Designing a minibinder for serine acetyltransferase

A tryptophan in a loop is the most distinctive residue of this largely helical site on bacterial serine acetyltransferase.

Target: MMRYIKHIFRRILISQLYRKYVVGNQLVEKDIERTITMKNCTVGSDLLKDQFKHVMLYYPEFAFIFFWRADLPHYRWRYLFTRDFQTKIFMSTKIGGGLICHHPFATVINAKSIGENFQFRNSLTIGNKRNDNSLLPTIGSHVTVGANVVIIGNINIGDHVTIGAGSVVVKDVPSYSVVAGNPAKVIRNLDHE

Starting binder: DDDDEDEERIQKQLRKIAAQMERFENELEDDDDDDDDNDDEDKRAEKVLDKFVKFEDEMKRRR

Predicted starting complex, target first:
Amino acid sequence: MMRYIKHIFRRILISQLYRKYVVGNQLVEKDIERTITMKNCTVGSDLLKDQFKHVMLYYPEFAFIFFWRADLPHYRWRYLFTRDFQTKIFMSTKIGGGLICHHPFATVINAKSIGENFQFRNSLTIGNKRNDNSLLPTIGSHVTVGANVVIIGNINIGDHVTIGAGSVVVKDVPSYSVVAGNPAKVIRNLDHE
Amino acid sequence: DDDDEDEERIQKQLRKIAAQMERFENELEDDDDDDDDNDDEDKRAEKVLDKFVKFEDEMKRRR
């Protein structure tokens, strides 16, 4: 009985969150779509409302992104949908739709901007240089970041970049590349077109 | 005896709360297409949800 009631409780909350924060929000819509695709979800409906309900109920990493995206860090019932990952995405960081993360523990993200379809893992540091927020990274679209990566300074990372786990990125990275190491260097160029 | 009556009372309260929440959820599903009065619906939602919160807090204190 208690689990049944808690499940109804969460669904009522999700209906409220949908009306207030999802309807008309293109970034959240793209986040939902990306989560459905990347997690290979089976949702019995094509309605956005039903897709949002599914990802909020079953994917704590999505819920974490949602509460950041909706500017709800102190939402009373947040703990029913996600956990404290000890992770901070700065509210000043502009991030495109389709944001997805995996086990996003121990992460700090402070960037000038990040494009669409950014994907990251645990222990990521994206930050300024010399404690100066005029010296922040600009990151393109379709960038995938492995675990334990450091990205620091006023550098430009292009589109379609893969950053290998454990890398320290302190210089510009061209589009369509794989980089790795400390300091990170281009180790492969990706085919495109 | 007293324990049986308390358990039956607790189960009745849970069924009542569940029924209220089910009815409210059904109202939300039926009324999605033309809701211009979000503040009143939010206040109603908070009242319904608060009944369960108070019940859950009471159950935790009995332990």

Every structure and binding change here is a computational prediction, not an observation. Names such as W77, that tryptophan, always mean target residues, while the binder's 63 residues go by position. Each variant is made from the parent, the best design so far.

1. Problem: In helix 2, D to E at position 42 lengthens an acid touching Q16, R19 and K20, and L to A at 49 trims a leucine against F9, I12 and L13. Is this a predicted gain or loss? Solution: A loss. No reliable pose emerges, though alanine plausibly leaves the hydrophobic patch underfilled.

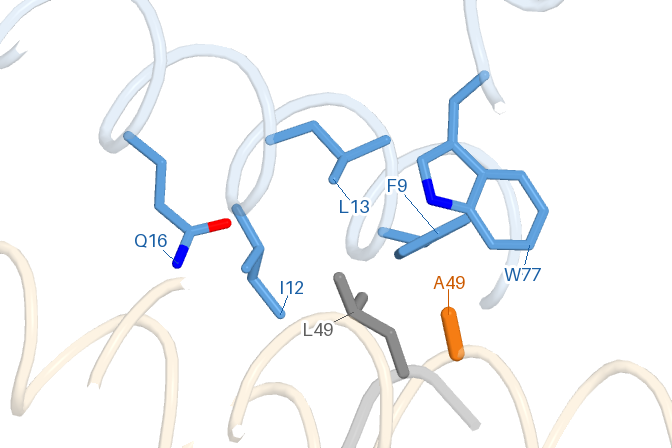
L to A at position 49, old side chain gray and new orange, with target F9, I12 and L13 in blue. Only one of the repeated predictions is pictured each time, with dashes for its possible hydrogen bonds; some don't hold up in repeat predictions, and the text doesn't count them.

2. Problem: M to L at position 21 alters a helix 1 contact with I5, I8, F9 and I12, while D to S at 42 removes the acid pairing with R19 and K20. Is modelled binding better, worse or the same? Solution: About the same, so the parent stays. Leucine keeps I8 and I12, and serine grazes Q16. New contacts elsewhere, including a salt bridge to R76, may compensate.

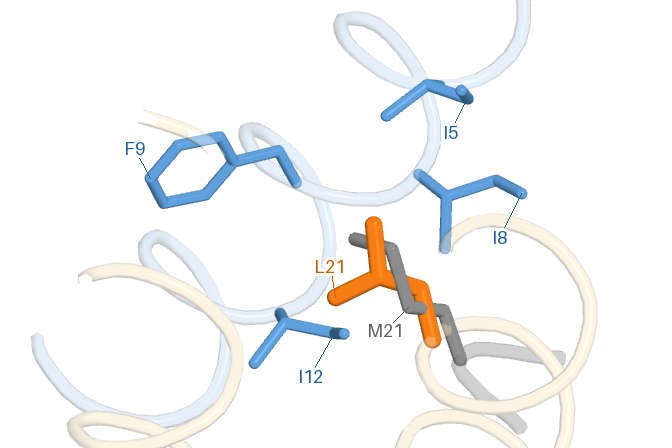
M to L at position 21, with target I5, I8, F9 and I12.

3. Problem: E to Q at position 22 neutralizes a hydrogen-bond partner of Y4, and F to M at 52 removes a ring lying against M2, I5, K6 and F9. Should we expect a better binder? Solution: No, a worse one. Its placement is uncertain, and losing either the charge or the ring could be responsible.

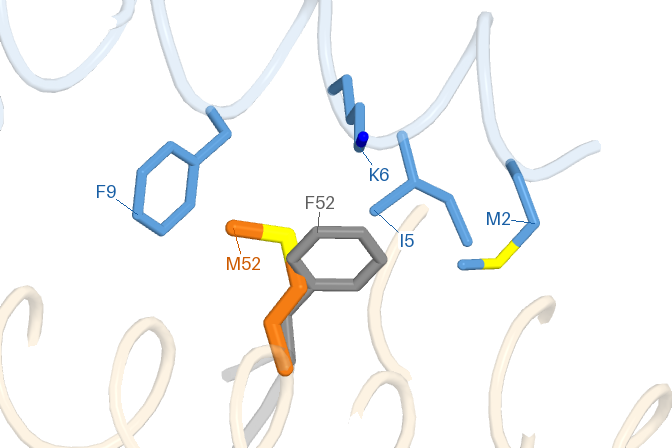
F to M at position 52, overlaid on the parent's pose, with target M2, I5, K6 and F9.

4. Problem: D to K at position 6 changes a residue without lasting target contact, and N to D at 38 charges one hydrogen-bonded to R19. Does the predicted grip tighten? Solution: Yes, and both replacements carry forward. Aspartate forms a salt bridge with R19, a plausible benefit, although the lysine could help by easing repulsion within the acidic binder.

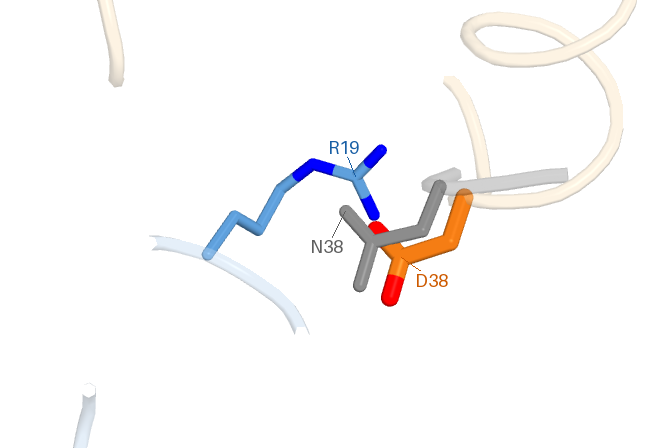
N to D at position 38, with target R19.

5. Problem: F to I at position 24 shrinks a side chain touching I12, and D to S at 34 changes a loop residue with no steady partner. True or false: the prediction favors this variant? Solution: True, and it becomes the parent. Isoleucine retains I12 and serine stays unengaged, while position 28 reaches S15 and position 50 pairs with R76. Neither replacement's own contacts explain the gain.

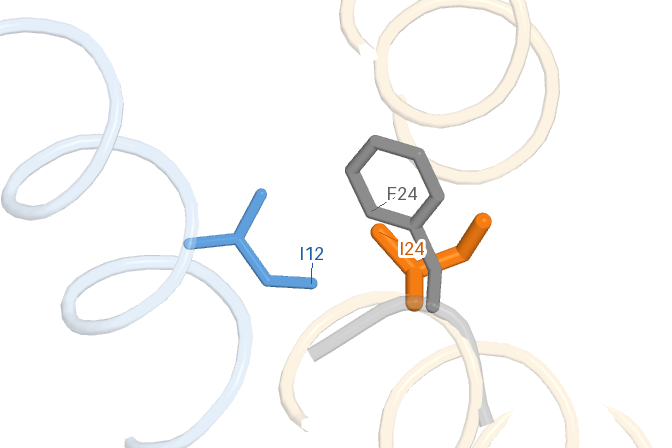
F to I at position 24, with target I12.

6. Problem: E to R at position 22 reverses the charge beside Y4, and D to S at 42 removes the acid engaging Q16, R19 and K20. Would you predict a gain or a loss? Solution: A large loss, with no dependable pose. Giving up two acids may be costly against so basic a surface.

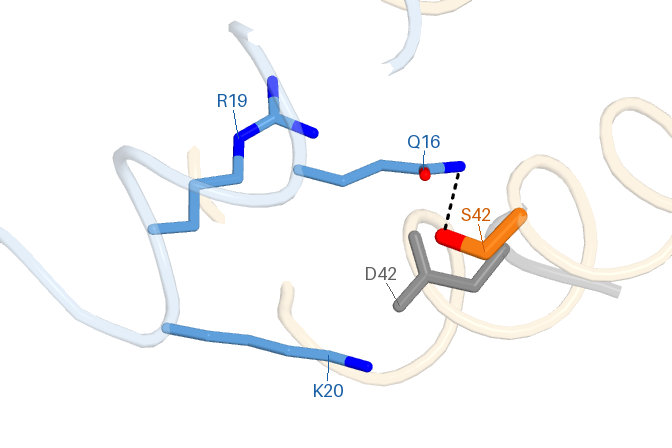
D to S at position 42, with target Q16, R19 and K20.

7. Problem: M to L at position 21 returns, now with L to W at 49. Both old residues touch F9 and I12, among others. Is computed binding better, worse or the same? Solution: Better, and both are kept. Leucine meets I8, F9 and I12, while tryptophan spans I5, K6, F9, W77 and L80. Its broad ring probably helps by bridging the target's helix and loop, though no variant isolates it.

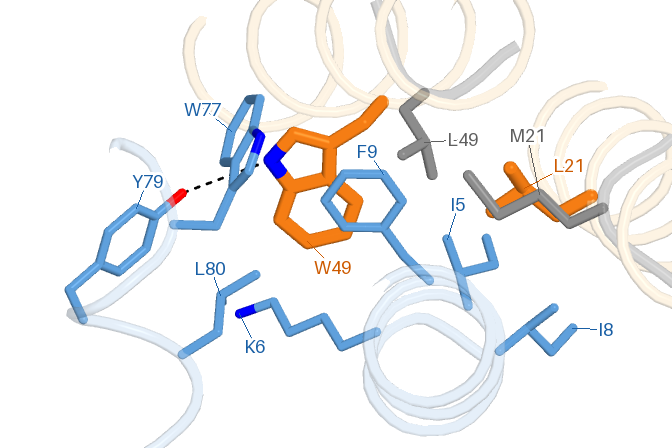
L to W at position 49 and M to L at 21, with target I8, F9, W77 and L80.

8. Problem: A to G at position 45 removes a methyl group from beside F9 and I12, and E to Q at 46 neutralizes a neighbor of W77. Does predicted binding improve? Solution: No, it worsens. Glutamine keeps W77, but glycine only brushes F9 and may also destabilize helix 2.

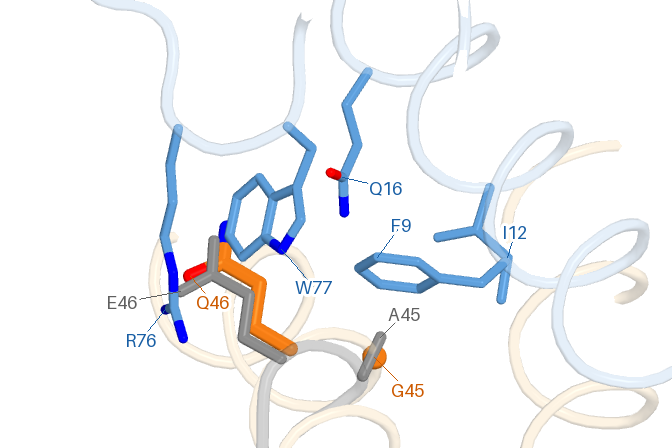
A to G at position 45 and E to Q at 46, with target F9, I12 and W77.

9. Problem: A to F at position 45 adds bulk beside F9 and I12, and W to E at 49 swaps the ring spanning F9, W77 and L80 for an acid. Is the modelled hold tighter? Solution: No, it loosens, and the binder shifts. Phenylalanine meets I12, L13 and Q16, while glutamate hydrogen-bonds to W77. These contacts probably cannot make up for the tryptophan's coverage.

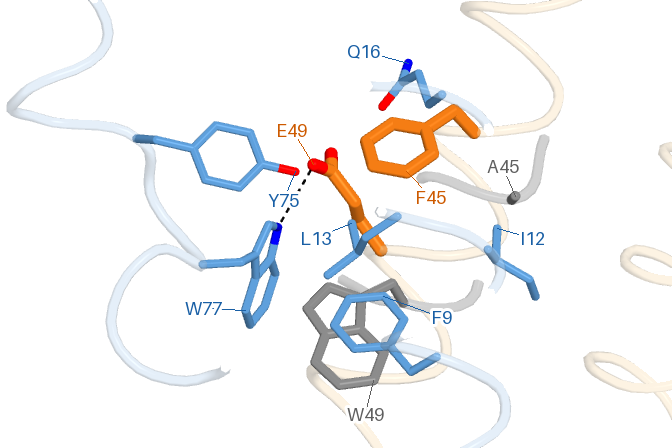
A to F at position 45 and W to E at 49, the parent overlaid on the new pose, with target F9, I12 and W77.

10. Problem: I to L at position 17 reshapes a contact with I5, and E to D at 46 shortens the acid against W77. True or false: predicted binding benefits? Solution: False; it hardly changes, and neither is kept. Leucine scarcely reaches I5, while aspartate adds a hydrogen bond to W77, perhaps an even trade.

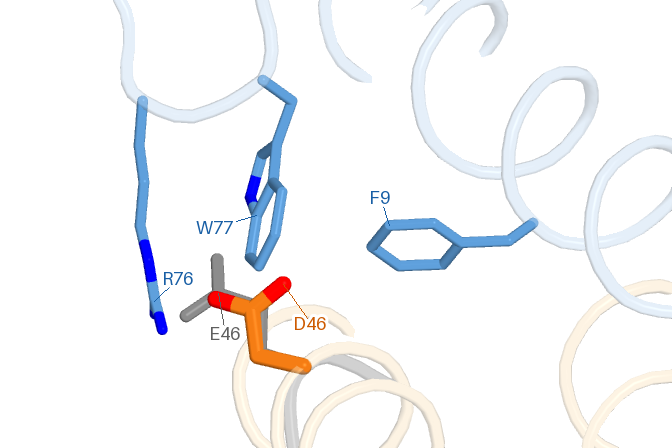
E to D at position 46, with target F9, R76 and W77.

11. Problem: A to L at position 45 enlarges the residue against F9 and I12, and E to I at 46 makes the neighbor of W77 hydrophobic. Is that a computed gain or loss? Solution: A gain, giving a new parent. Leucine reaches F9, I12 and W77, and isoleucine rests against R76 and W77. Together they likely bury more nonpolar surface.

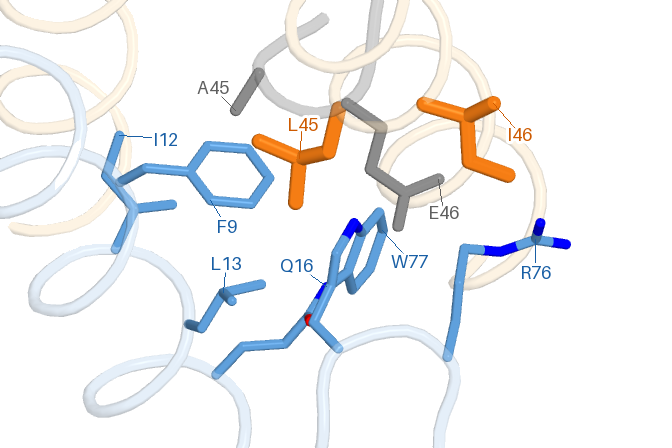
A to L at position 45 and E to I at 46, with target F9, I12, R76 and W77.

12. Problem: E to R at position 22 and E to K at 56 reverse the charges engaging Y4 and K6, respectively. Is expected binding better, worse or the same? Solution: About the same, so the parent stands. Arginine skims Y4 and I8, and lysine keeps a contact with M2 but loses the K6 salt bridge. Those polar links seem dispensable in this parent.

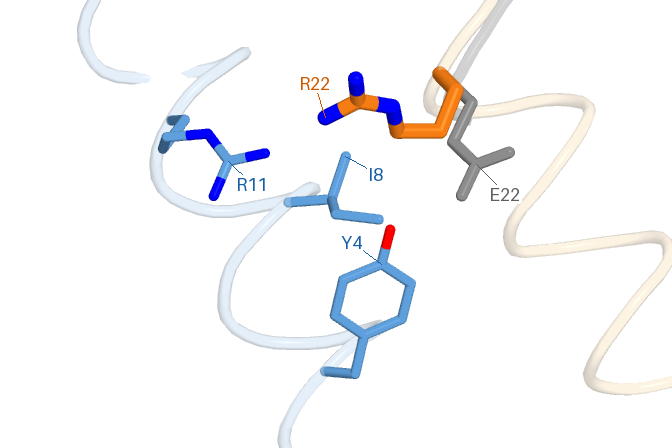
E to R at position 22, with target Y4, I8 and R11.

13. Problem: L to R at position 21 charges a residue against I8, F9 and I12, and E to L at 56 removes the acid touching M2 and K6. Is a better binder predicted? Solution: No, a far worse one, without a convincing pose. Burying a charge is the likelier cause, since variant 12 tolerates losing the K6 bridge.

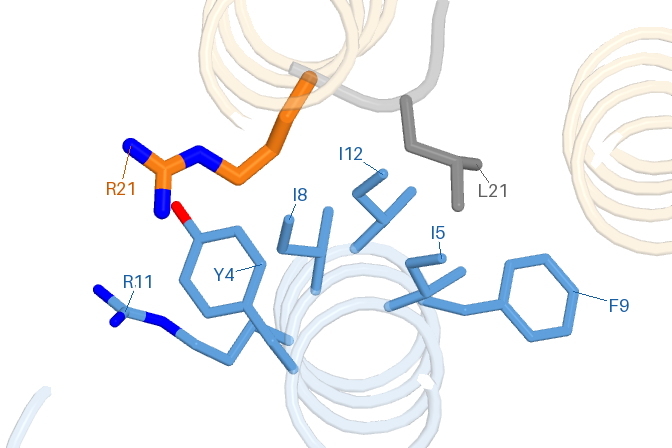
L to R at position 21, with target I8, F9 and I12.

14. Problem: A to L at position 18 adds bulk against Y4 and I5, and E to I at 56 replaces the acid beside M2 and K6. Does the computed grip tighten? Solution: No, it loosens. Leucine keeps both neighbors, but position 22 loses Y4 and position 21 loses I8, suggesting crowding. Isoleucine hardly reaches M2 and may share the blame.

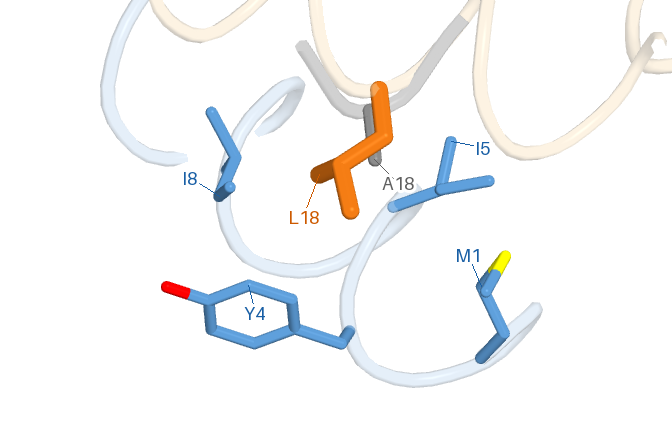
A to L at position 18, with target Y4, I5 and I8.

15. Problem: K to E at position 47 changes a residue lacking steady target contact, and E to K at 56 again reverses the charge facing K6. True or false: modelled binding improves? Solution: False; it stays similar, and the parent remains. Glutamate finds no lasting partner and lysine retains M2, again suggesting that the K6 bridge matters little.

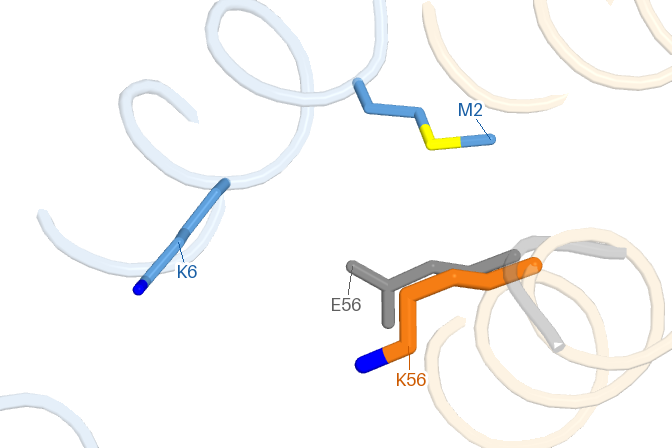
E to K at position 56, with target M2 and K6.

The best design is variant 11, which also inherits the replacements of variants 4, 5 and 7. It is predicted to bind far better than the start, through a confidently modelled interface.

Final binder: DDDDEKEERIQKQLRKIAAQLERIENELEDDDDSDDDDDDEDKRLIKVWDKFVKFEDEMKRRR

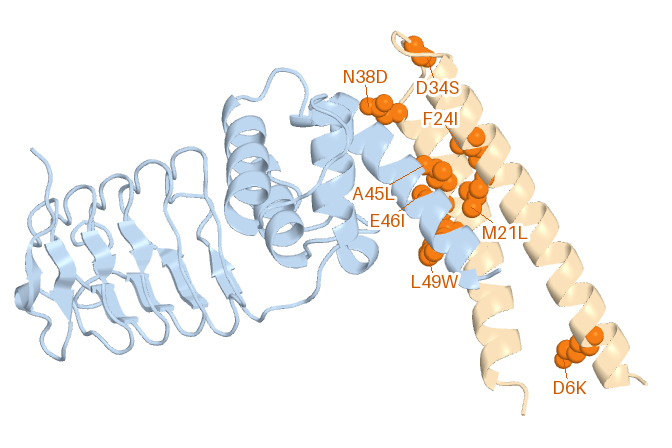
The final complex, target pale blue and binder pale orange, with side chains that differ from the start as orange spheres.

What does this target want? The predictions favor hydrophobic coverage from I8, F9 and I12 across to W77: leucine at positions 21 and 45, isoleucine at 24 and 46, and tryptophan at 49, with phenylalanine at 52 covering M2 and I5. At the rim they favor acids at 38, 41 and 42, facing Q16, R19 and K20. Because replacements come in pairs, each individual preference is an inference. With that caution, the predictions argue against charge at 21 or 49, alanine at 49, glycine at 45 and added bulk at 18.